Q: The target is a conserved domain protein from Methylocaldum marinum: MIVFFAVFLLAGCSSKEKTTLKEALLAKFKDDSDLKDYKLDPETIADCVVSEIGNALPGFAGDPRRDQYFEAYTRFVNAKSPADAEKAVADYQHLFGSIKEARHAALSVTDHVMTCMGKGVAMAGDDKAEGN

The starting nanobody is: EVQLVESGGGLVQTGDSLRLSCAASGSLSSNVTMAWFRQAPGKQRELVARVRYDDRTKYADFAKVRFTISRDTAKQTVYLQMSSLRPEDTAVYYCAVLQDFRLYWGQGTQVTVSS

Backbone model:
Amino acid sequence: MIVFFAVFLLAGCSSKEKTTLKEALLAKFKDDSDLKDYKLDPETIADCVVSEIGNALPGFAGDPRRDQYFEAYTRFVNAKSPADAEKAVADYQHLFGSIKEARHAALSVTDHVMTCMGKGVAMAGDDKAEGN
Amino acid sequence: EVQLVESGGGLVQTGDSLRLSCAASGSLSSNVTMAWFRQAPGKQRELVARVRYDDRTKYADFAKVRFTISRDTAKQTVYLQMSSLRPEDTAVYYCAVLQDFRLYWGQGTQVTVSS
Repeated sequence: MIVFFAVFLLAGCSSKEKTTLKEALLAKFKDDSDLKDYKLDPETIADCVVSEIGNALPGFAGDPRRDQYFEAYTRFVNAKSPADAEKAVADYQHLFGSIKEARHAALSVTDHVMTCMGKGVAMAGDDKAEGN
Repeated sequence: EVQLVESGGGLVQTGDSLRLSCAASGSLSSNVTMAWFRQAPGKQRELVARVRYDDRTKYADFAKVRFTISRDTAKQTVYLQMSSLRPEDTAVYYCAVLQDFRLYWGQGTQVTVSS
């Protein structure tokens, strides 16, 4: 019963689009040598970024429109060039209300990443300061 | 692989100005973002300011009036001009570069503002 309940909760509580965004971020962070140097967990940073993005979205948790936003952000994270990024912005512009707003959303990913990594390093620095 | 070399930190008095510099070595992509963070003793590291590849800037509320971030693309260098310094600005200031979802940090430079 507990095993079925746990499996059901995992399958029923996480959206595919939210999980896909986390995996895209995690793939970007796993090769980051600076995360290792600061003892930062890539999964913790990825969870933080997904949470920051989710907190900035309109609607309630579980709203199907929020899944479309997570899909858009996954495209922004996976963009391989400025041209690819602009195509992703154009493809999702109606979701954000305009191309300008979609572009601002795409650019906000960098701000979220910096915020989450800065928080993680601060926590590590607190441990080091206490130990010294 | 990007390496960051910081300079300009030190001990100053309340009301002084100080300019921090951070030069990046190695190849920077055309979509890089450069930033300054700070960490005061016992506090969380916090964003001070960042400048994007298109020169758009963002500042923390405490920095909007007294600090100016800028960059020199030809030198691959980011600056933080700090004016009207206060004891509360005492912190280690860190240069950061984000490109391709990889974050590079400088070693930090100490800024100490005496009353």

A: Every structure and binding outcome here is predicted, not measured.

Q: Numbering sequentially, the first trial changes binder threonine 33 to arginine, tyrosine 53 to isoleucine and aspartate 100 to asparagine. Thr33 rests on target Met114, Tyr53 grazes target Leu107, and Asp100 has no steady partner. Is this an improvement?

A: No, predicted binding is far worse. No reliable pose emerges, so contacts cannot explain why. The start remains the baseline.

Q: Up, down or flat: how does changing tyrosine 53 to phenylalanine, beside target Leu107, affect binding?

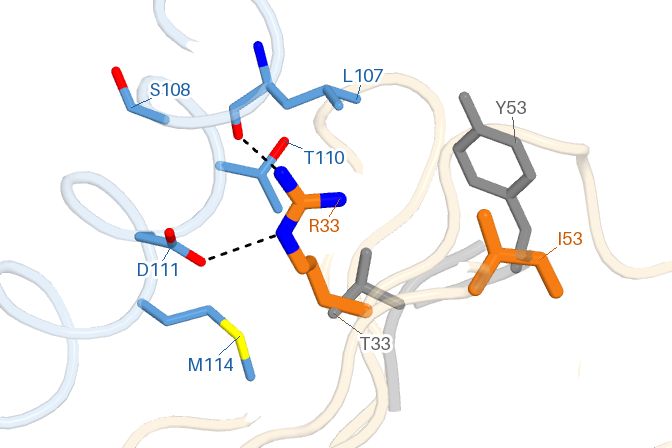
Threonine 33 to arginine and tyrosine 53 to isoleucine, from the first trial, with old side chains gray, new ones orange, and target residues including Leu107, Asp111 and Met114 blue. These views use one predicted model apiece and draw its polar contacts as dashes; the text counts only contacts that most of the models share.

A: Flat, as modelled. Phe53 settles against target Leu107, but dropping the hydroxyl seems to matter little, and the baseline stands.

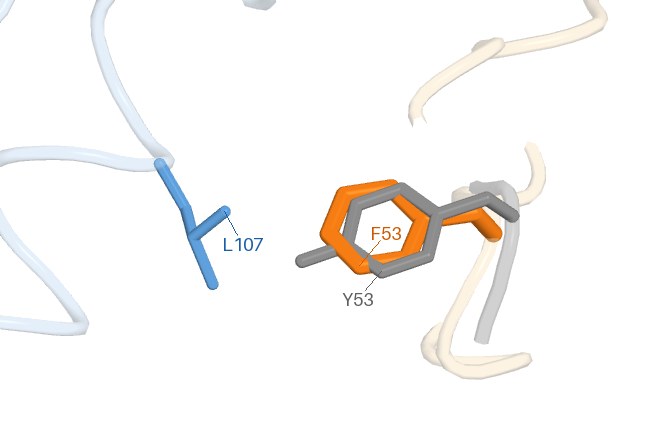
Tyrosine 53 to phenylalanine, beside target Leu107.

Q: Next come valine 32 to asparagine, arginine 52 to isoleucine and tyrosine 53 to isoleucine. Val32 has no steady partner, while Arg52 leans on target Leu107 and Tyr53 grazes it. Better or worse?

A: Better in prediction, making this the baseline. Ile52 keeps the Leu107 contact, while Asn32 and Ile53 make no steady ones. Target Met114 trades binder Ala35 for Arg50. Nonpolar isoleucine may suit the leucine better than arginine does, but no substitution is isolated.

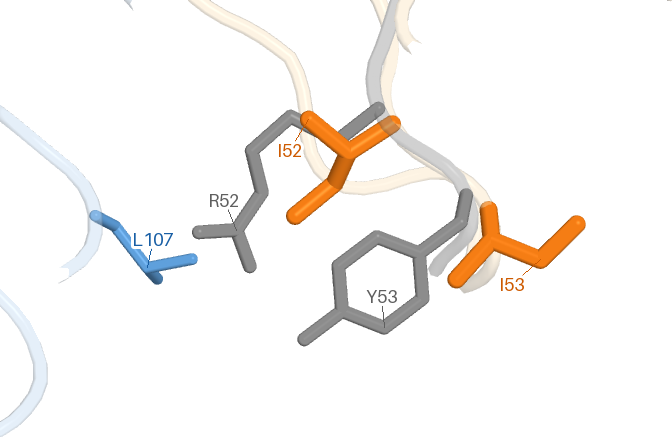
Arginine 52 to isoleucine and tyrosine 53 to isoleucine, with target Leu107.

Q: What would you expect from threonine 33 to arginine, glutamine 99 to aspartate and aspartate 100 to asparagine? Thr33 touches target Met114, Gln99 has no steady partner, and Asp100 brushes target Lys28.

A: Expect stronger binding; this becomes the baseline. The pose shifts, and Arg33 in CDR1 forms a salt bridge with target Asp111, lies against Thr110 and hydrogen-bonds to the Leu107 backbone. Binder Asn31 bonds to that backbone and to Thr110, while binder Arg50 gives up its Asp111 bridge. Asp99 and Asn100 make no lasting contact.

All the first trial's substitutions are now present, so their effect apparently depends on binder positions 32, 52 or 99.

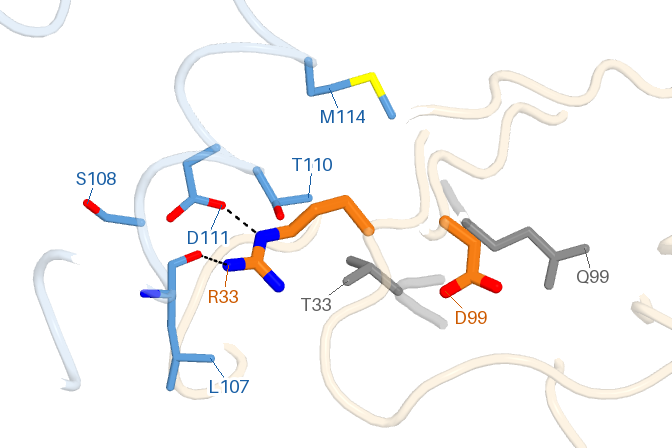
Threonine 33 to arginine and glutamine 99 to aspartate, with target Leu107, Thr110 and Asp111.

Q: Leu98 in CDR3 nestles against target Thr110, Val113, Met114 and Met117. Is binding lost with leucine 98 to phenylalanine?

A: Yes, predicted binding declines sharply, leaving no dependable pose. The rigid ring may be too bulky against this helix.

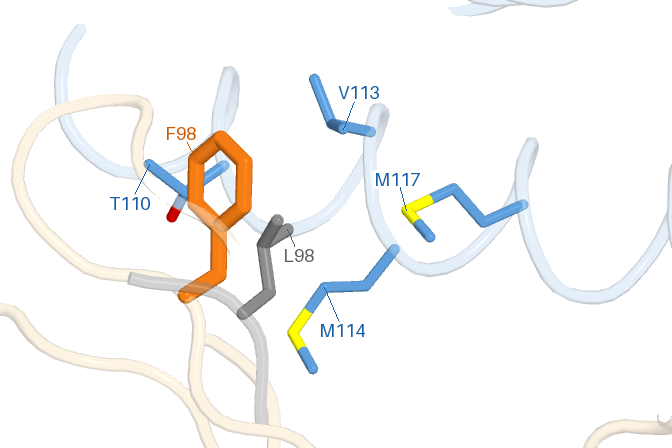
Leucine 98 to phenylalanine, with target Thr110, Val113, Met114 and Met117.

Q: Binder Asn31 and Arg33 hold target Leu107 and Thr110, Arg33 also pairs with Asp111, and binder Leu103 contacts target Asp32 and Met117. Do asparagine 31 to tryptophan, arginine 33 to lysine and leucine 103 to tryptophan improve things?

A: No, they are a large predicted step backward, without a credible pose. Lost hydrogen bonds or crowding by the tryptophans could be responsible, but the effects cannot be separated.

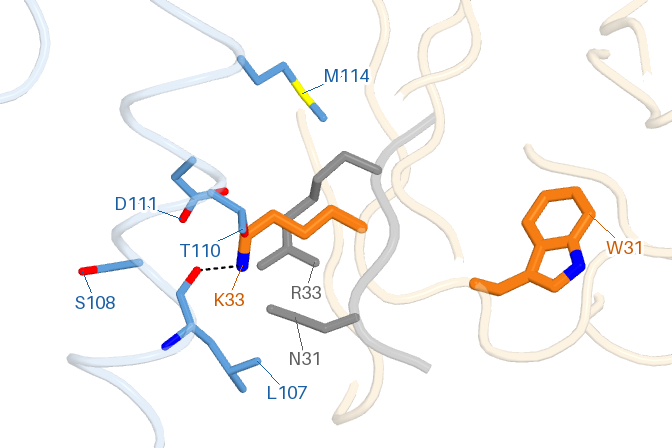
Arginine 33 to lysine and asparagine 31 to tryptophan, with target Leu107, Thr110 and Asp111.

Q: Ile52 in CDR2 now sits against target Asp111. Up, down or flat for isoleucine 52 to leucine?

A: Far down, as computed. Leu52 still touches Asp111, but binder Asn31 loses its bond to the target Leu107 backbone. Different branching may disturb the neighboring loop, though the contacts hardly explain so large a drop.

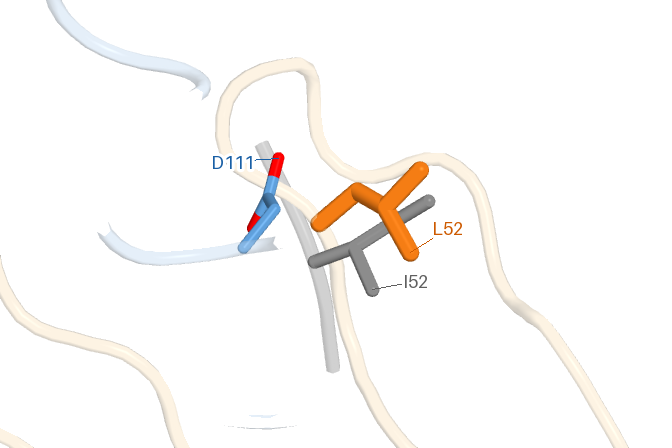
Isoleucine 52 to leucine, beside target Asp111.

Q: Phe101 in CDR3 lies among target Lys28, Phe29, Val77, Val109 and Val113. Would phenylalanine 101 to glycine bind better or worse?

A: Worse, the prediction says. The binder takes a different pose, with Gly101 bonding backbone to backbone with target Asp41. The ring probably anchors the loop in a largely hydrophobic pocket that glycine cannot fill.

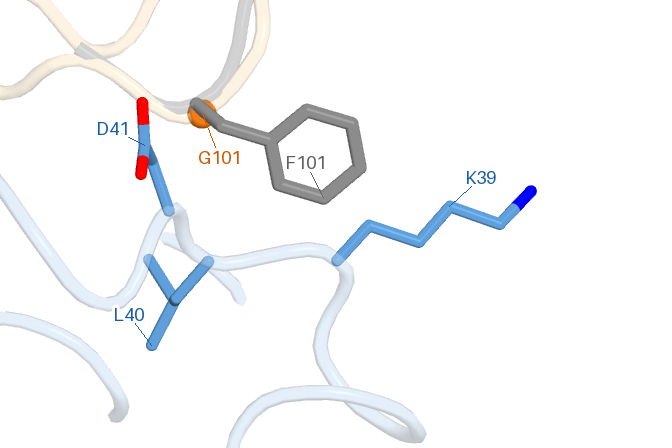
Phenylalanine 101 to glycine, with the old binder overlaid on the new pose near target Lys39, Leu40 and Asp41.

Q: What should I expect from arginine 33 to leucine, given the arginine's hold on target Leu107, Thr110 and Asp111?

A: Expect much weaker binding. In a shifted pose, Leu33 meets target Thr110 and Met114, and binder Asn31 loses its contacts. Binder Arg50 regains the Asp111 bridge, apparently without replacing what Arg33 supplies.

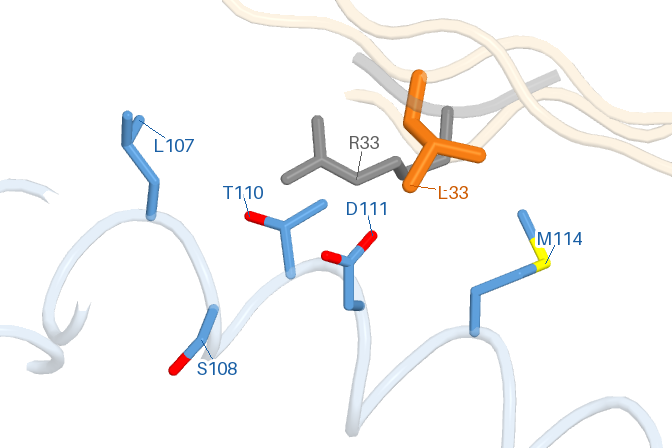
Arginine 33 to leucine, with target Thr110, Asp111 and Met114.

Q: In the baseline, Ile53 touches target His104, Leu107 and Asp111, and its backbone bonds to Asp111. Is binding lost with isoleucine 53 to phenylalanine?

A: Yes, modelled binding falls steeply. The pose shifts, Phe53 keeps only Leu107, and binder Asn31 loses its hydrogen bonds. A flat ring seems to fit this pose poorly.

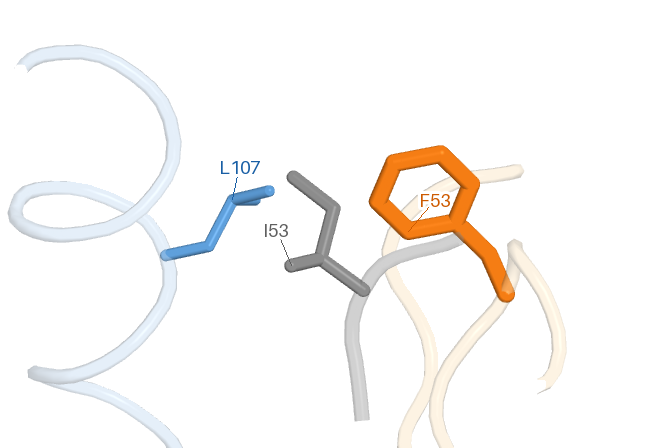
Isoleucine 53 to phenylalanine near target Leu107, with the old binder overlaid on the new pose.

Q: Is arginine 33 to tyrosine, replacing the salt-bridge partner of target Asp111, an improvement?

A: No, it is a major predicted setback. Tyr33 lies against target Thr110, Asp111 and Met114, but the pose moves and binder Asn31 disengages. As with leucine, packing appears unable to replace arginine's charge and hydrogen bonding.

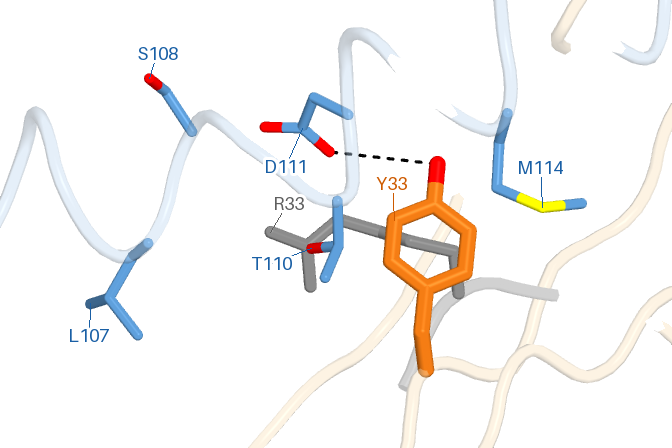
Arginine 33 to tyrosine, with target Thr110, Asp111 and Met114.

Q: Take asparagine 31 to proline, isoleucine 52 to tyrosine and alanine 96 to valine. Asn31 bonds to target Leu107 and Thr110, Ile52 meets target Asp111, and Ala96 skims target Met114. Up, down or flat?

A: Sharply down in prediction, with no trustworthy pose. Proline cannot donate hydrogen bonds, and the larger side chains may crowd the interface; any of these could contribute.

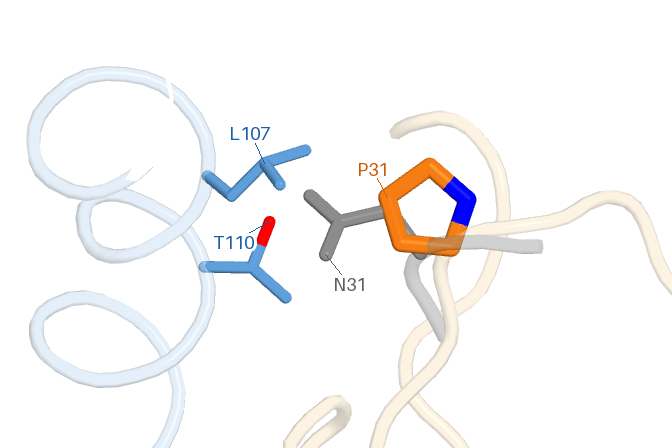
Asparagine 31 to proline, with the variant overlaid on the earlier pose near target Leu107 and Thr110.

Q: Would isoleucine 53 to valine, trimming the side chain against target His104, Leu107 and Asp111, bind better or worse?

A: Worse, as modelled. Val53 retains only Leu107, suggesting that it is too short to span the patch.

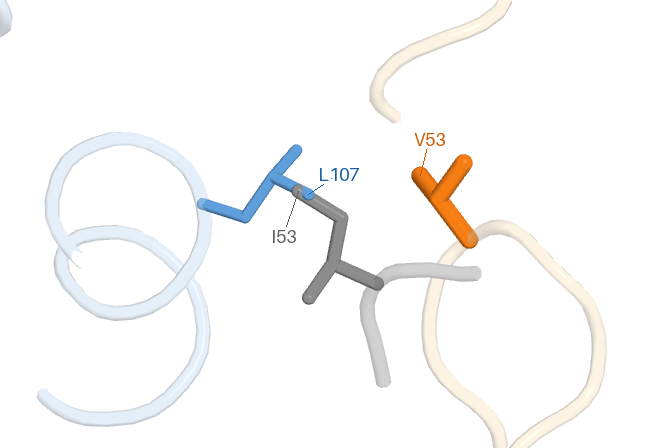
Isoleucine 53 to valine near target Leu107, with the old binder overlaid on the new pose.

Q: And what would you expect from isoleucine 53 to tyrosine at that same patch?

A: Expect far weaker binding. Tyr53 finds no steady partner, and binder Asp54 loses its bond to target His104. Although tyrosine is the starting residue, the baseline's pose seems to disfavor aromatic rings here.

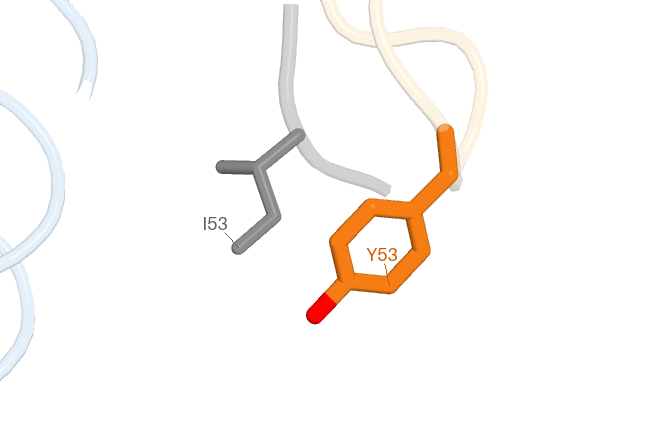
Isoleucine 53 to tyrosine, with the old binder overlaid on the new pose and no target residue close enough to draw.

Q: Binder Arg50 bonds to target Thr115 and the Asp111 backbone, Asp54 bonds to target His104, and Arg102 pairs with target Asp32. Is binding lost with arginine 50 to glutamine, aspartate 54 to tyrosine and arginine 102 to glutamine?

A: Yes, predicted binding declines. Both glutamines merely brush the target, and Tyr54 touches His104 without the hydrogen bond. The lost polar links probably matter, though their shares are unknown.

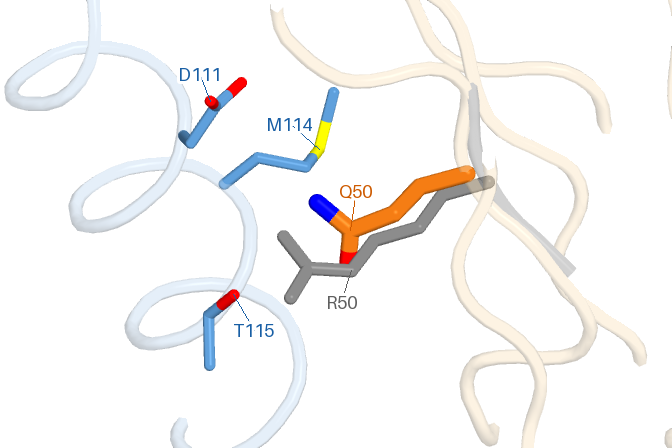
Arginine 50 to glutamine, with target Asp111, Met114 and Thr115.

Q: Lys58 in CDR2 has no steady target contact in the baseline. Is lysine 58 to glutamate an improvement?

A: Yes, a predicted improvement, and it is kept. Glu58 makes no steady contact either, though binder Ile53 now reaches target Ser108. Reversing the charge might help settle the loop, but the contacts do not establish a cause.

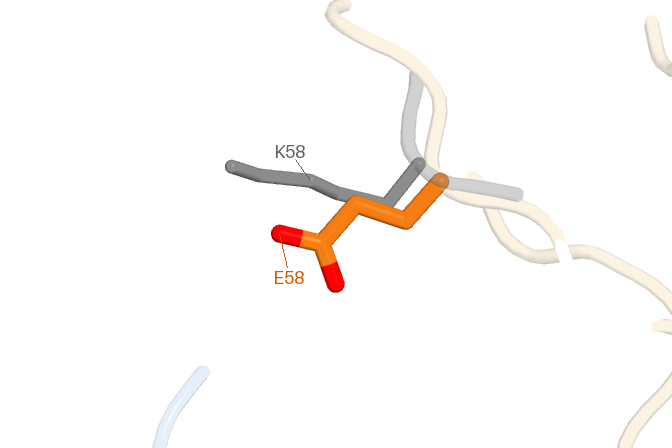
Lysine 58 to glutamate, with no target residue close enough to draw.

Q: Which design is best overall?

A: This baseline, predicted to bind far better than the start: EVQLVESGGGLVQTGDSLRLSCAASGSLSSNNRMAWFRQAPGKQRELVARVIIDDRTEYADFAKVRFTISRDTAKQTVYLQMSSLRPEDTAVYYCAVLDNFRLYWGQGTQVTVSS

Its substitutions leave it with Asn32, Arg33, Ile52, Ile53, Glu58, Asp99 and Asn100.

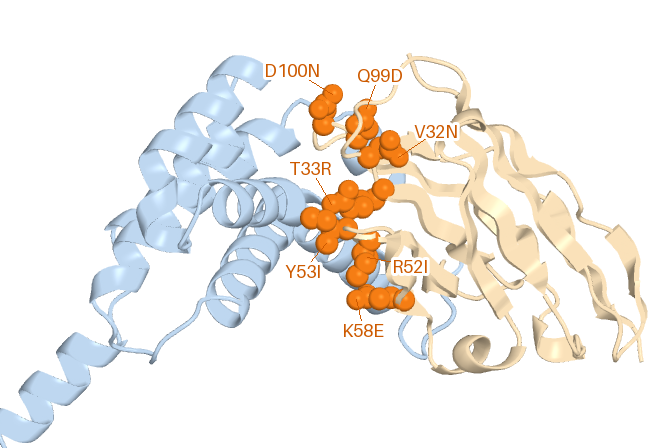
The final complex, with the target pale blue, the binder pale orange and side chains differing from the start as orange spheres.

Q: What does this target want from a binder?

A: The predictions favor a polar grip on the target helix around Leu107, Thr110 and Asp111, supplied by binder Asn31 and Arg33, with isoleucines at 52 and 53 fitted alongside. Binder Leu98 and Phe101 cover the hydrophobic surface around target Val113. Binder Arg50, Asp54 and Arg102 add polar links to target Thr115, His104 and the Asp32 and Asp34 pair, respectively, and glutamate is preferred to lysine at binder position 58.

In this pose, the predictions argue against leucine or tyrosine at binder position 33, leucine at 52, aromatic rings or valine at 53, phenylalanine at 98 and glycine at 101. Even conservative swaps can be costly, and substitutions that fare badly in one background may be favored in another.